The target is an antibiotic biosynthesis monooxygenase from Bacteroidota.

Target sequence: MNKKEIYVYAKWQVKVGKLNDVLQIMKEASQKSAEEKGNLFYKIHQSKTDENTLILFEGYENESAVESHRNSEHYKTLVLEQVLPLLENREVIVMNSLF

Starting nanobody, numbered sequentially along its chain: QVQLVETGGGLVQPGGSLRLSCAASGFDISNATMGWARQVPGKGLEWVSRIYFFDYTSYQDSVKGRFTISRDNAKSTVYLQMNSLKPEDTAVYYCAKRSSPGFKLITLWGQGTQVTVSS

Structure prediction before any mutation:
Amino acid sequence: MNKKEIYVYAKWQVKVGKLNDVLQIMKEASQKSAEEKGNLFYKIHQSKTDENTLILFEGYENESAVESHRNSEHYKTLVLEQVLPLLENREVIVMNSLF
Amino acid sequence: QVQLVETGGGLVQPGGSLRLSCAASGFDISNATMGWARQVPGKGLEWVSRIYFFDYTSYQDSVKGRFTISRDNAKSTVYLQMNSLKPEDTAVYYCAKRSSPGFKLITLWGQGTQVTVSS
């Protein structure tokens, strides 16, 4: 079968008072993620009704590209080690395109 | 005072198993990235596994499927379950606490425990 694109949704609930720290870290993390060979896009969105709710929407060429992203040092150090401690919670959904 | 004390190392035959324990004191392990690294003789220090906030984990490719990192917050202990051990897993294994004050990553190491895999 041909490769299928993989999409990722993440919802981050940022701790009160930590939004600017998260955004500062994510300037570098999003740039590096978007530069990965198999990345299609890497977008961060802020809720219009809750400034501390961020939604990430990411695209990858295939499952191997997702695995490469998750093994990257910038993901591990910037996202997993630096951003996650600033969050109240995190939801991640890996998705296929239907339409 | 933050302390990390590793136990559980030893001599084991290829194919065997060991469970390493890292007793942590002076902080809440649920509020830190914890990990295991190893010093292979004649080589540099390399990360084996990390456990992050919300219990996300990562593994070096050579140990995926054989090693499992976990933690017990009530016992303030991090574990590394090592199965299907190979001679190349022979190393001193160090527990690590990672923190990022001012966005600078800092690692605190334990004393290490020797693992030897030999026929």

All structures and effects on binding described here come from computation, not from measurement.

## Mutant 1: p.Tyr52Phe

Tyr52, in the binder's CDR2, rests against Leu80 and Glu81 on a target helix, and p.Tyr52Phe removes only its hydroxyl. The mutant scores far below the starting design, which remains the baseline. No reliable pose emerges, but the hydroxyl may suit the polar surroundings of Glu81.

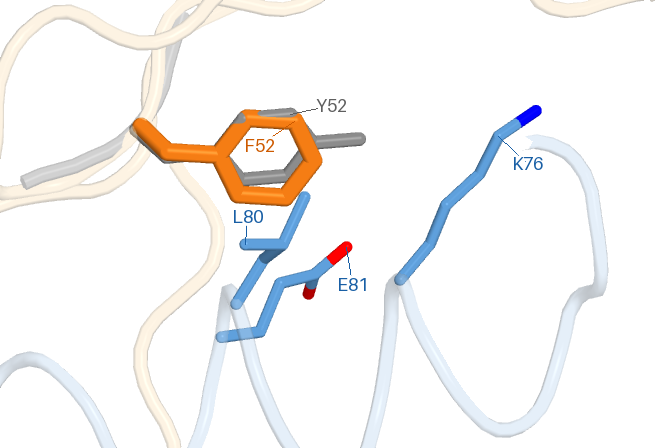
The p.Tyr52Phe change laid onto the baseline pose, with the old side chain gray, the new one orange, and target Lys76, Leu80 and Glu81 blue. Dashes in these pictures mark polar contacts in a single prediction; the discussion ignores those that don't recur across predictions.

## Mutant 2: p.Leu105Tyr

In CDR3, p.Leu105Tyr puts an aromatic ring where leucine touches target Thr77 and Glu81. The modelled interaction gets much weaker, and leucine stays. The mutant cannot be placed with confidence, perhaps because a long, rigid phenol does not fit this close to the helix.

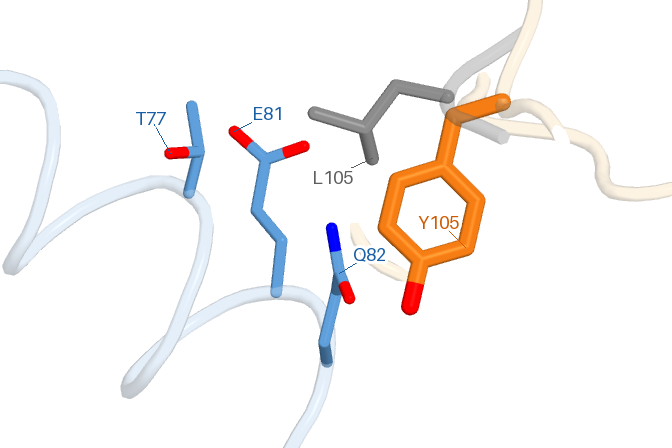
The p.Leu105Tyr change on the baseline pose, beside target Thr77, Glu81 and Gln82.

## Mutant 3: p.Tyr52Lys

With p.Tyr52Lys, a flexible cation replaces the binder ring that meets target Leu80 and Glu81. This is a far poorer predicted binder and is set aside. Its pose is uncertain; any attraction to Glu81 apparently fails to make up for tyrosine's flat, hydroxyl-tipped ring.

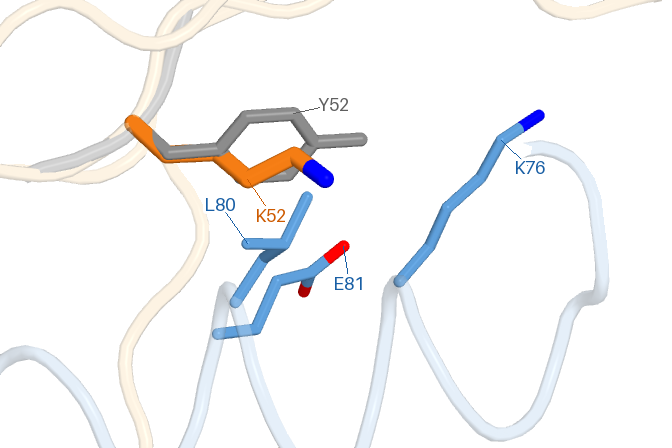
The p.Tyr52Lys change on the baseline pose, near target Lys76, Leu80 and Glu81.

## Mutant 4: p.Arg50Asn

Arg50 of CDR2 forms salt bridges with target Glu73 and Glu81 while lying against the like-charged Lys76. The change to a short, neutral amide, p.Arg50Asn, is expected to reduce affinity greatly and is not kept. No dependable complex results. Asparagine probably lacks both the reach and the charge to engage the glutamates.

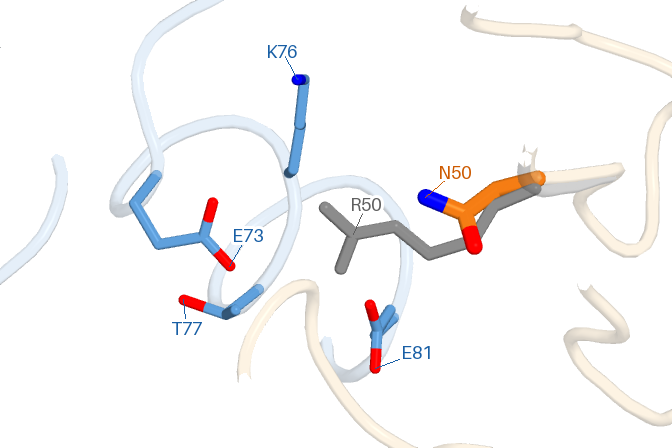
The p.Arg50Asn change on the baseline pose, with target Glu73, Lys76, Thr77 and Glu81.

## Mutant 5: p.Tyr56Glu

Tyr56 of CDR2 contacts target Leu84 and Arg90, and p.Tyr56Glu exchanges its ring for an acidic chain. The mutant scores above the baseline and takes its place. Glu56 forms salt bridges with target Arg70 and Arg90 and touches Leu80. Elsewhere, binder Asp61 gains a hydrogen bond to target Asn71 but approaches the like-charged Glu67. The benefit may come from a slimmer, flexible chain reaching Leu80, and need not rest on charge.

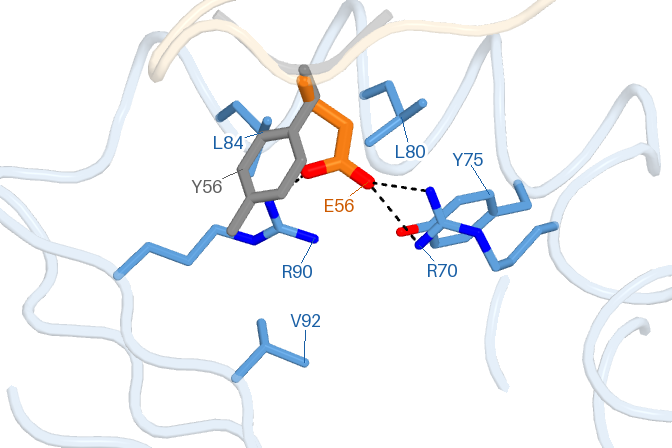
The p.Tyr56Glu change among target Arg70, Tyr75, Leu80, Leu84 and Arg90.

## Mutant 6: p.Arg50Tyr

The p.Arg50Tyr change sets a large, neutral ring where the binder's arginine pairs with target Glu73 and Glu81. The modelled interaction becomes far weaker, so the baseline stands. There is no trustworthy pose to inspect, but the similar result with asparagine suggests that this position needs positive charge more than bulk.

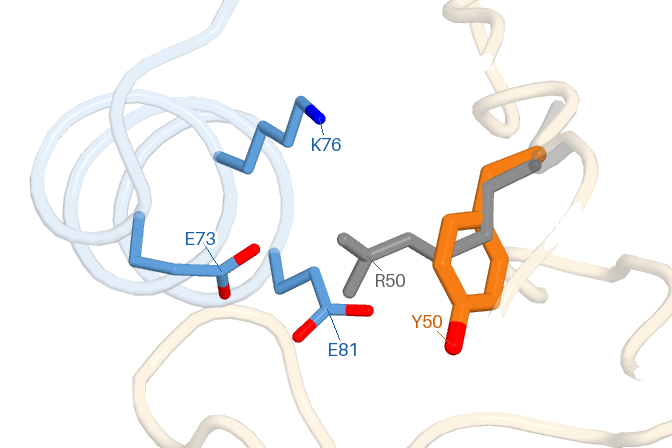
The p.Arg50Tyr change overlaid on the baseline pose, with target Glu73, Lys76 and Glu81.

## Mutant 7: p.Phe54Tyr

Phe54 of CDR2 lies across target Leu84, Leu87, Glu88, Asn89 and Arg90, where a helix gives way to a strand. Adding a hydroxyl through p.Phe54Tyr makes a much poorer predicted binder, and phenylalanine is retained. The binding geometry is unresolved. A snug site may have trouble accommodating a polar group at the ring's tip.

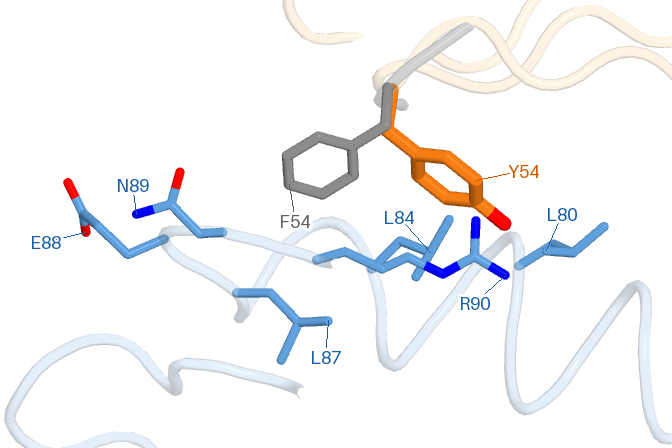
The p.Phe54Tyr change on the baseline pose, against target Leu84 and Leu87 through Arg90.

## Mutant 8: p.Thr33Lys

In CDR1, Thr33 touches target Glu81, and p.Thr33Lys brings a long, positive side chain to that spot. The mutant scores far below the baseline and is dropped. It finds no convincing pose. Binder Arg50 and Arg98 already pair with Glu81, so another cation may crowd and repel them.

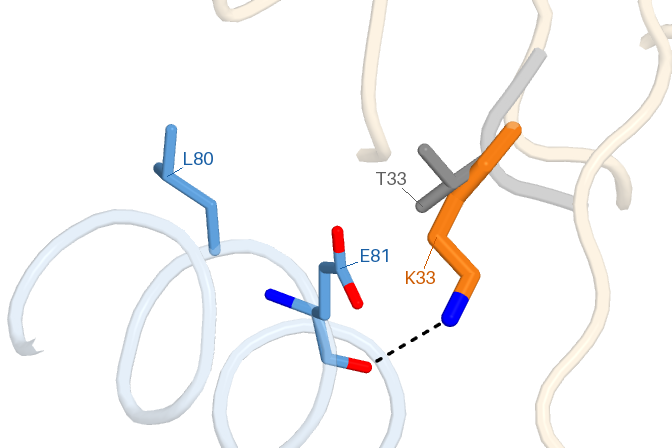
The p.Thr33Lys change beside target Leu80 and Glu81.

## Mutant 9: p.Phe54Asn

A small amide replaces the binder ring covering target Leu84 and Leu87 through Arg90 in p.Phe54Asn. A large reduction in affinity is expected, and the change is discarded. Although the complex cannot be modelled reliably, loss of a broad nonpolar surface is a plausible cause.

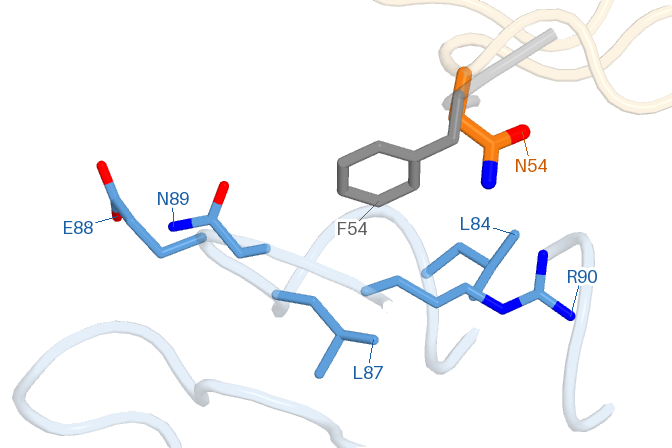
The p.Phe54Asn change laid onto the baseline pose, with target Leu84 and Leu87 through Arg90.

## Mutant 10: p.Glu56Met

Binder Glu56 pairs with target Arg70 and Arg90 and touches Leu80; p.Glu56Met removes its charge but keeps a flexible chain. Predicted affinity is about the same, and Glu56 stays in the baseline. Methionine lies against Leu80 and Arg90 without salt bridges. Either nonpolar contact compensates for them, or shape matters more here than charge.

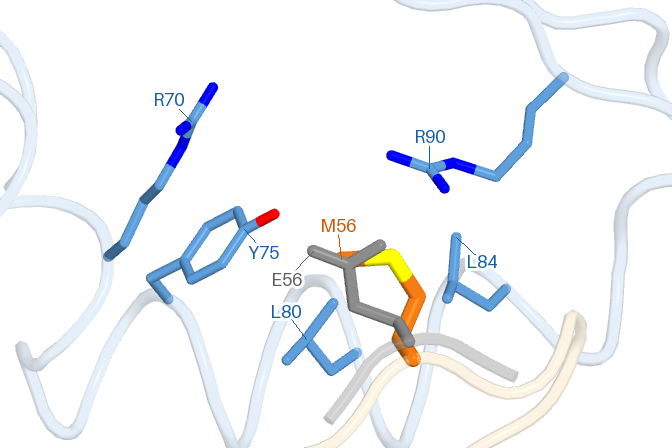
The p.Glu56Met change among target Arg70, Tyr75, Leu80 and Arg90.

## Mutant 11: p.Arg98Lys

Arg98 of CDR3 forms a salt bridge with target Glu81, and p.Arg98Lys conserves its charge. The modelled interaction weakens sharply, so arginine remains. Lysine still pairs with Glu81, but the pose shifts: binder Thr33 loses touch with Glu81, while binder Arg50 and Asp61 move away from the like charges of target Lys76 and Glu67, respectively. Arginine's longer reach and planar guanidinium group probably hold an alignment that charge alone cannot.

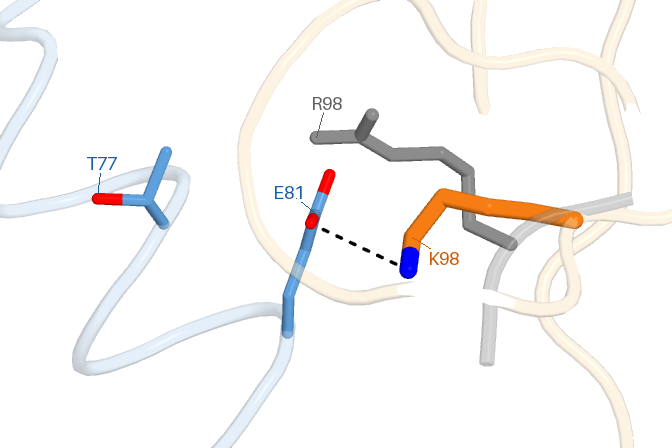
The p.Arg98Lys change next to target Thr77 and Glu81.

## Mutant 12: p.Phe103Leu

Phe103 of CDR3 reaches Asp21 and Ile25 on another target helix, and p.Phe103Leu makes it smaller and aliphatic. The change is expected to enhance affinity and joins Glu56 in the baseline. Leu103 keeps the contact with Ile25, though not with Asp21 in this model. A branched chain of moderate length may fit Ile25 more comfortably than a rigid ring.

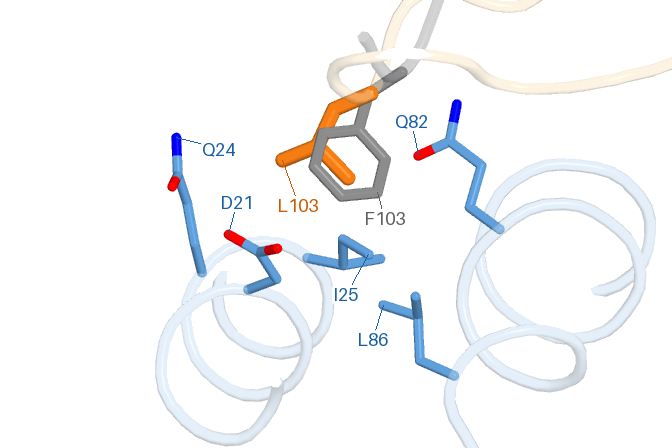
The p.Phe103Leu change facing target Asp21, Gln24 and Ile25.

## Mutant 13: p.Phe53Tyr

In CDR2, Phe53 sits on target Leu84 and Pro85, and p.Phe53Tyr extends it by a hydroxyl. The result is a poorer predicted binder, which is not carried forward. Tyr53 touches the same residues, while binder Glu56 loses its close packing against target Arg90. Extra length and polarity may be unwelcome on this nonpolar patch.

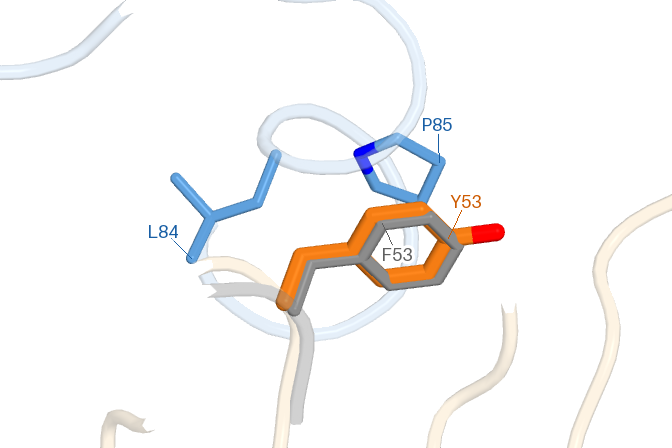
The p.Phe53Tyr change over target Leu84 and Pro85.

## Mutant 14: p.Phe53Val

The same binder ring on target Leu84 and Pro85 gives way to a short, branched chain in p.Phe53Val. The modelled interaction gets stronger, and this mutant becomes the baseline. Val53 preserves those contacts, suggesting that a compact hydrophobic group is enough. Binder Arg50 and Ser58 no longer lie against target Lys76, and binder Glu56 again loses packing against target Arg90. That last loss accompanies opposite outcomes, so the contacts alone do not explain the ranking.

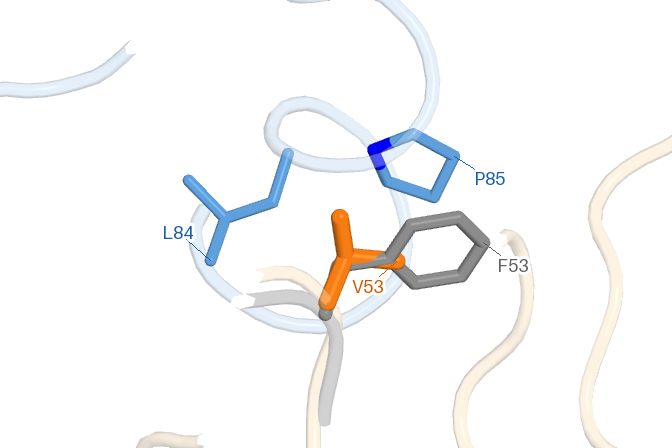
The p.Phe53Val change over target Leu84 and Pro85.

## Mutant 15: p.Phe54Gln

With p.Phe54Gln, an amide longer than asparagine replaces the binder ring spanning target Leu84 and Leu87 through Arg90. The mutant scores far below the baseline and is set aside. Gln54 makes no lasting contact with the target, although binder Ser58 returns to target Lys76. A flexible, polar chain seems unable to stand in for the aromatic face.

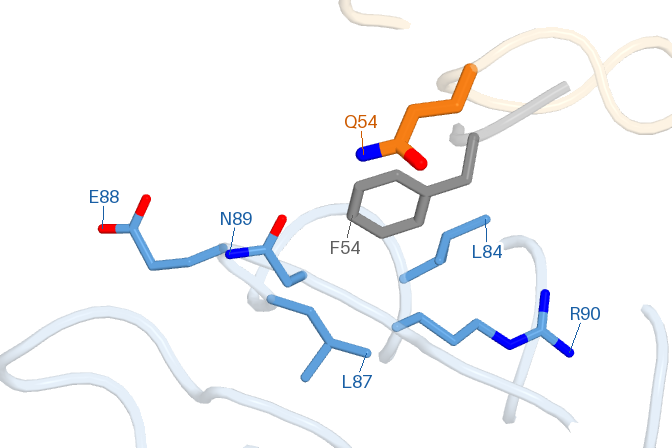
The p.Phe54Gln change near target Leu84 and Leu87 through Arg90.

## Mutant 16: p.Asn31Asp

Asn31 of CDR1 only grazes target Pro85, and p.Asn31Asp gives it a negative charge. Affinity is expected to be essentially unchanged, and the baseline keeps asparagine. Asp31 has the same marginal contact, so the position is probably too peripheral for this change to matter.

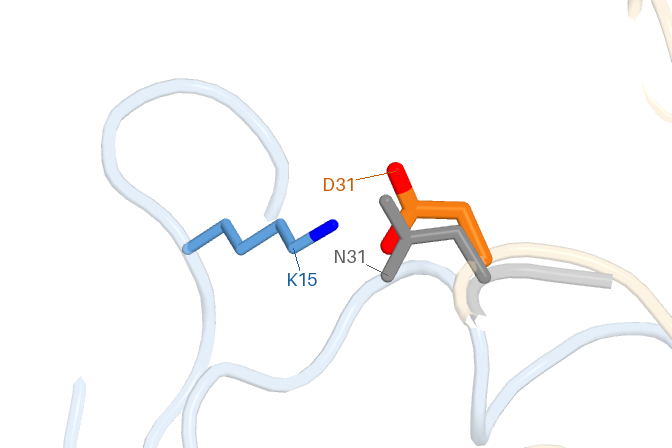
The p.Asn31Asp change, shown with target Lys15.

## Mutant 17: p.Phe54Tyr with Val53 and Leu103

Binder Phe54 still covers target Leu84 and Leu87 through Arg90 when p.Phe54Tyr is made in the present baseline. Once more the mutant is a far poorer predicted binder and is not kept. Tyr54 touches Leu84 and Arg90 and forms a hydrogen bond to the Leu87 backbone, but no longer lies against Leu87, Glu88 and Asn89. The new bond apparently cannot repay the lost packing.

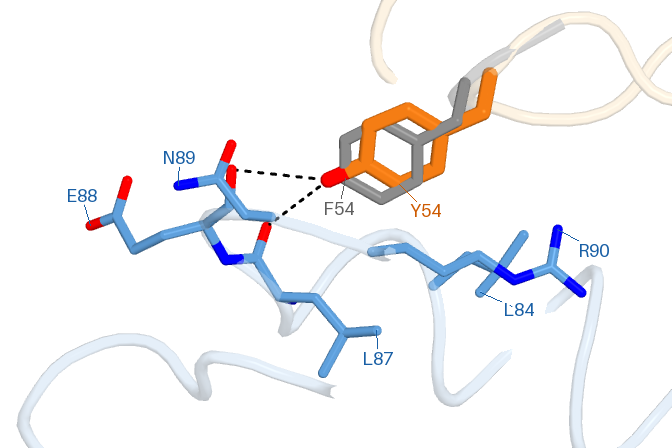
The p.Phe54Tyr change beside target Leu84 and Leu87 through Arg90.

## Mutant 18: p.Leu103Val

In the current baseline, binder Leu103 contacts target Asp21, Gln24 and Ile25. Shortening it through p.Leu103Val is expected to reduce affinity, so leucine stays. Val103 has no consistent hold on the target. Binder Leu105 gains contact with target Gln82, while binder Arg98 loses packing against target Glu81. Valine is probably too short to reach Ile25.

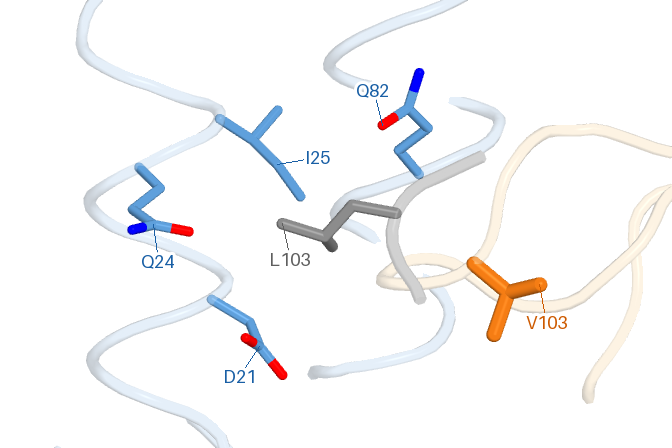
The p.Leu103Val change with target Asp21, Gln24, Ile25 and Gln82.

## What the predictions favor

The best design is mutant 14, which carries p.Phe53Val, p.Tyr56Glu and p.Phe103Leu. It is a far better predicted binder than the start, and its interface is modelled with confidence.

Final sequence: QVQLVETGGGLVQPGGSLRLSCAASGFDISNATMGWARQVPGKGLEWVSRIYVFDETSYQDSVKGRFTISRDNAKSTVYLQMNSLKPEDTAVYYCAKRSSPGLKLITLWGQGTQVTVSS

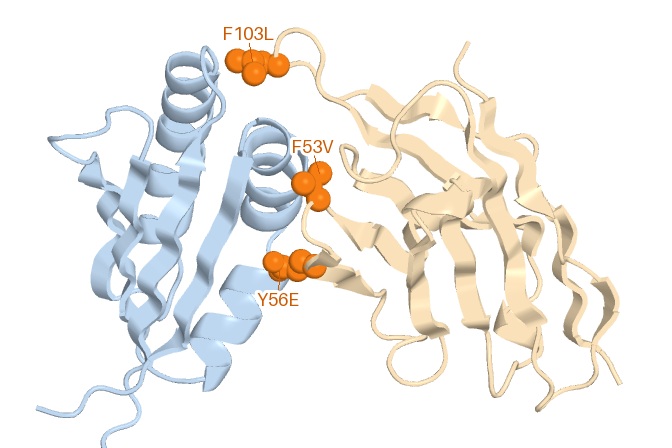
The final complex, with the target pale blue, the binder pale orange, and the changed side chains Val53, Glu56 and Leu103 as orange spheres.

The modelled interface centers on target Glu81. Binder Arg50 and Arg98 form salt bridges with it, while Thr33, Tyr52 and Leu105 close around it and Ser100 hydrogen-bonds to the neighboring target Gln82. The predictions favor preserving both arginines, the small residue at 33, the complete phenol at 52 and the leucine at 105.

Toward the target's strand, they favor an unsubstituted phenyl ring at binder position 54 and a compact hydrophobic group at 53, over target Leu84 and Pro85. Binder position 56 suits a slender chain that reaches target Leu80 and Arg90, with glutamate and methionine serving about equally. At binder position 103, leucine appears to offer the reach to target Ile25 without excess bulk.

On the binder, the predictions argue against a neutral residue at 50, lysine at 33, 52 or 98, tyrosine at 53, 54 or 105, an amide at 54, and shortening 103 to valine. Across this surface, they favor a close fit over simply adding a charge or a hydrogen bond.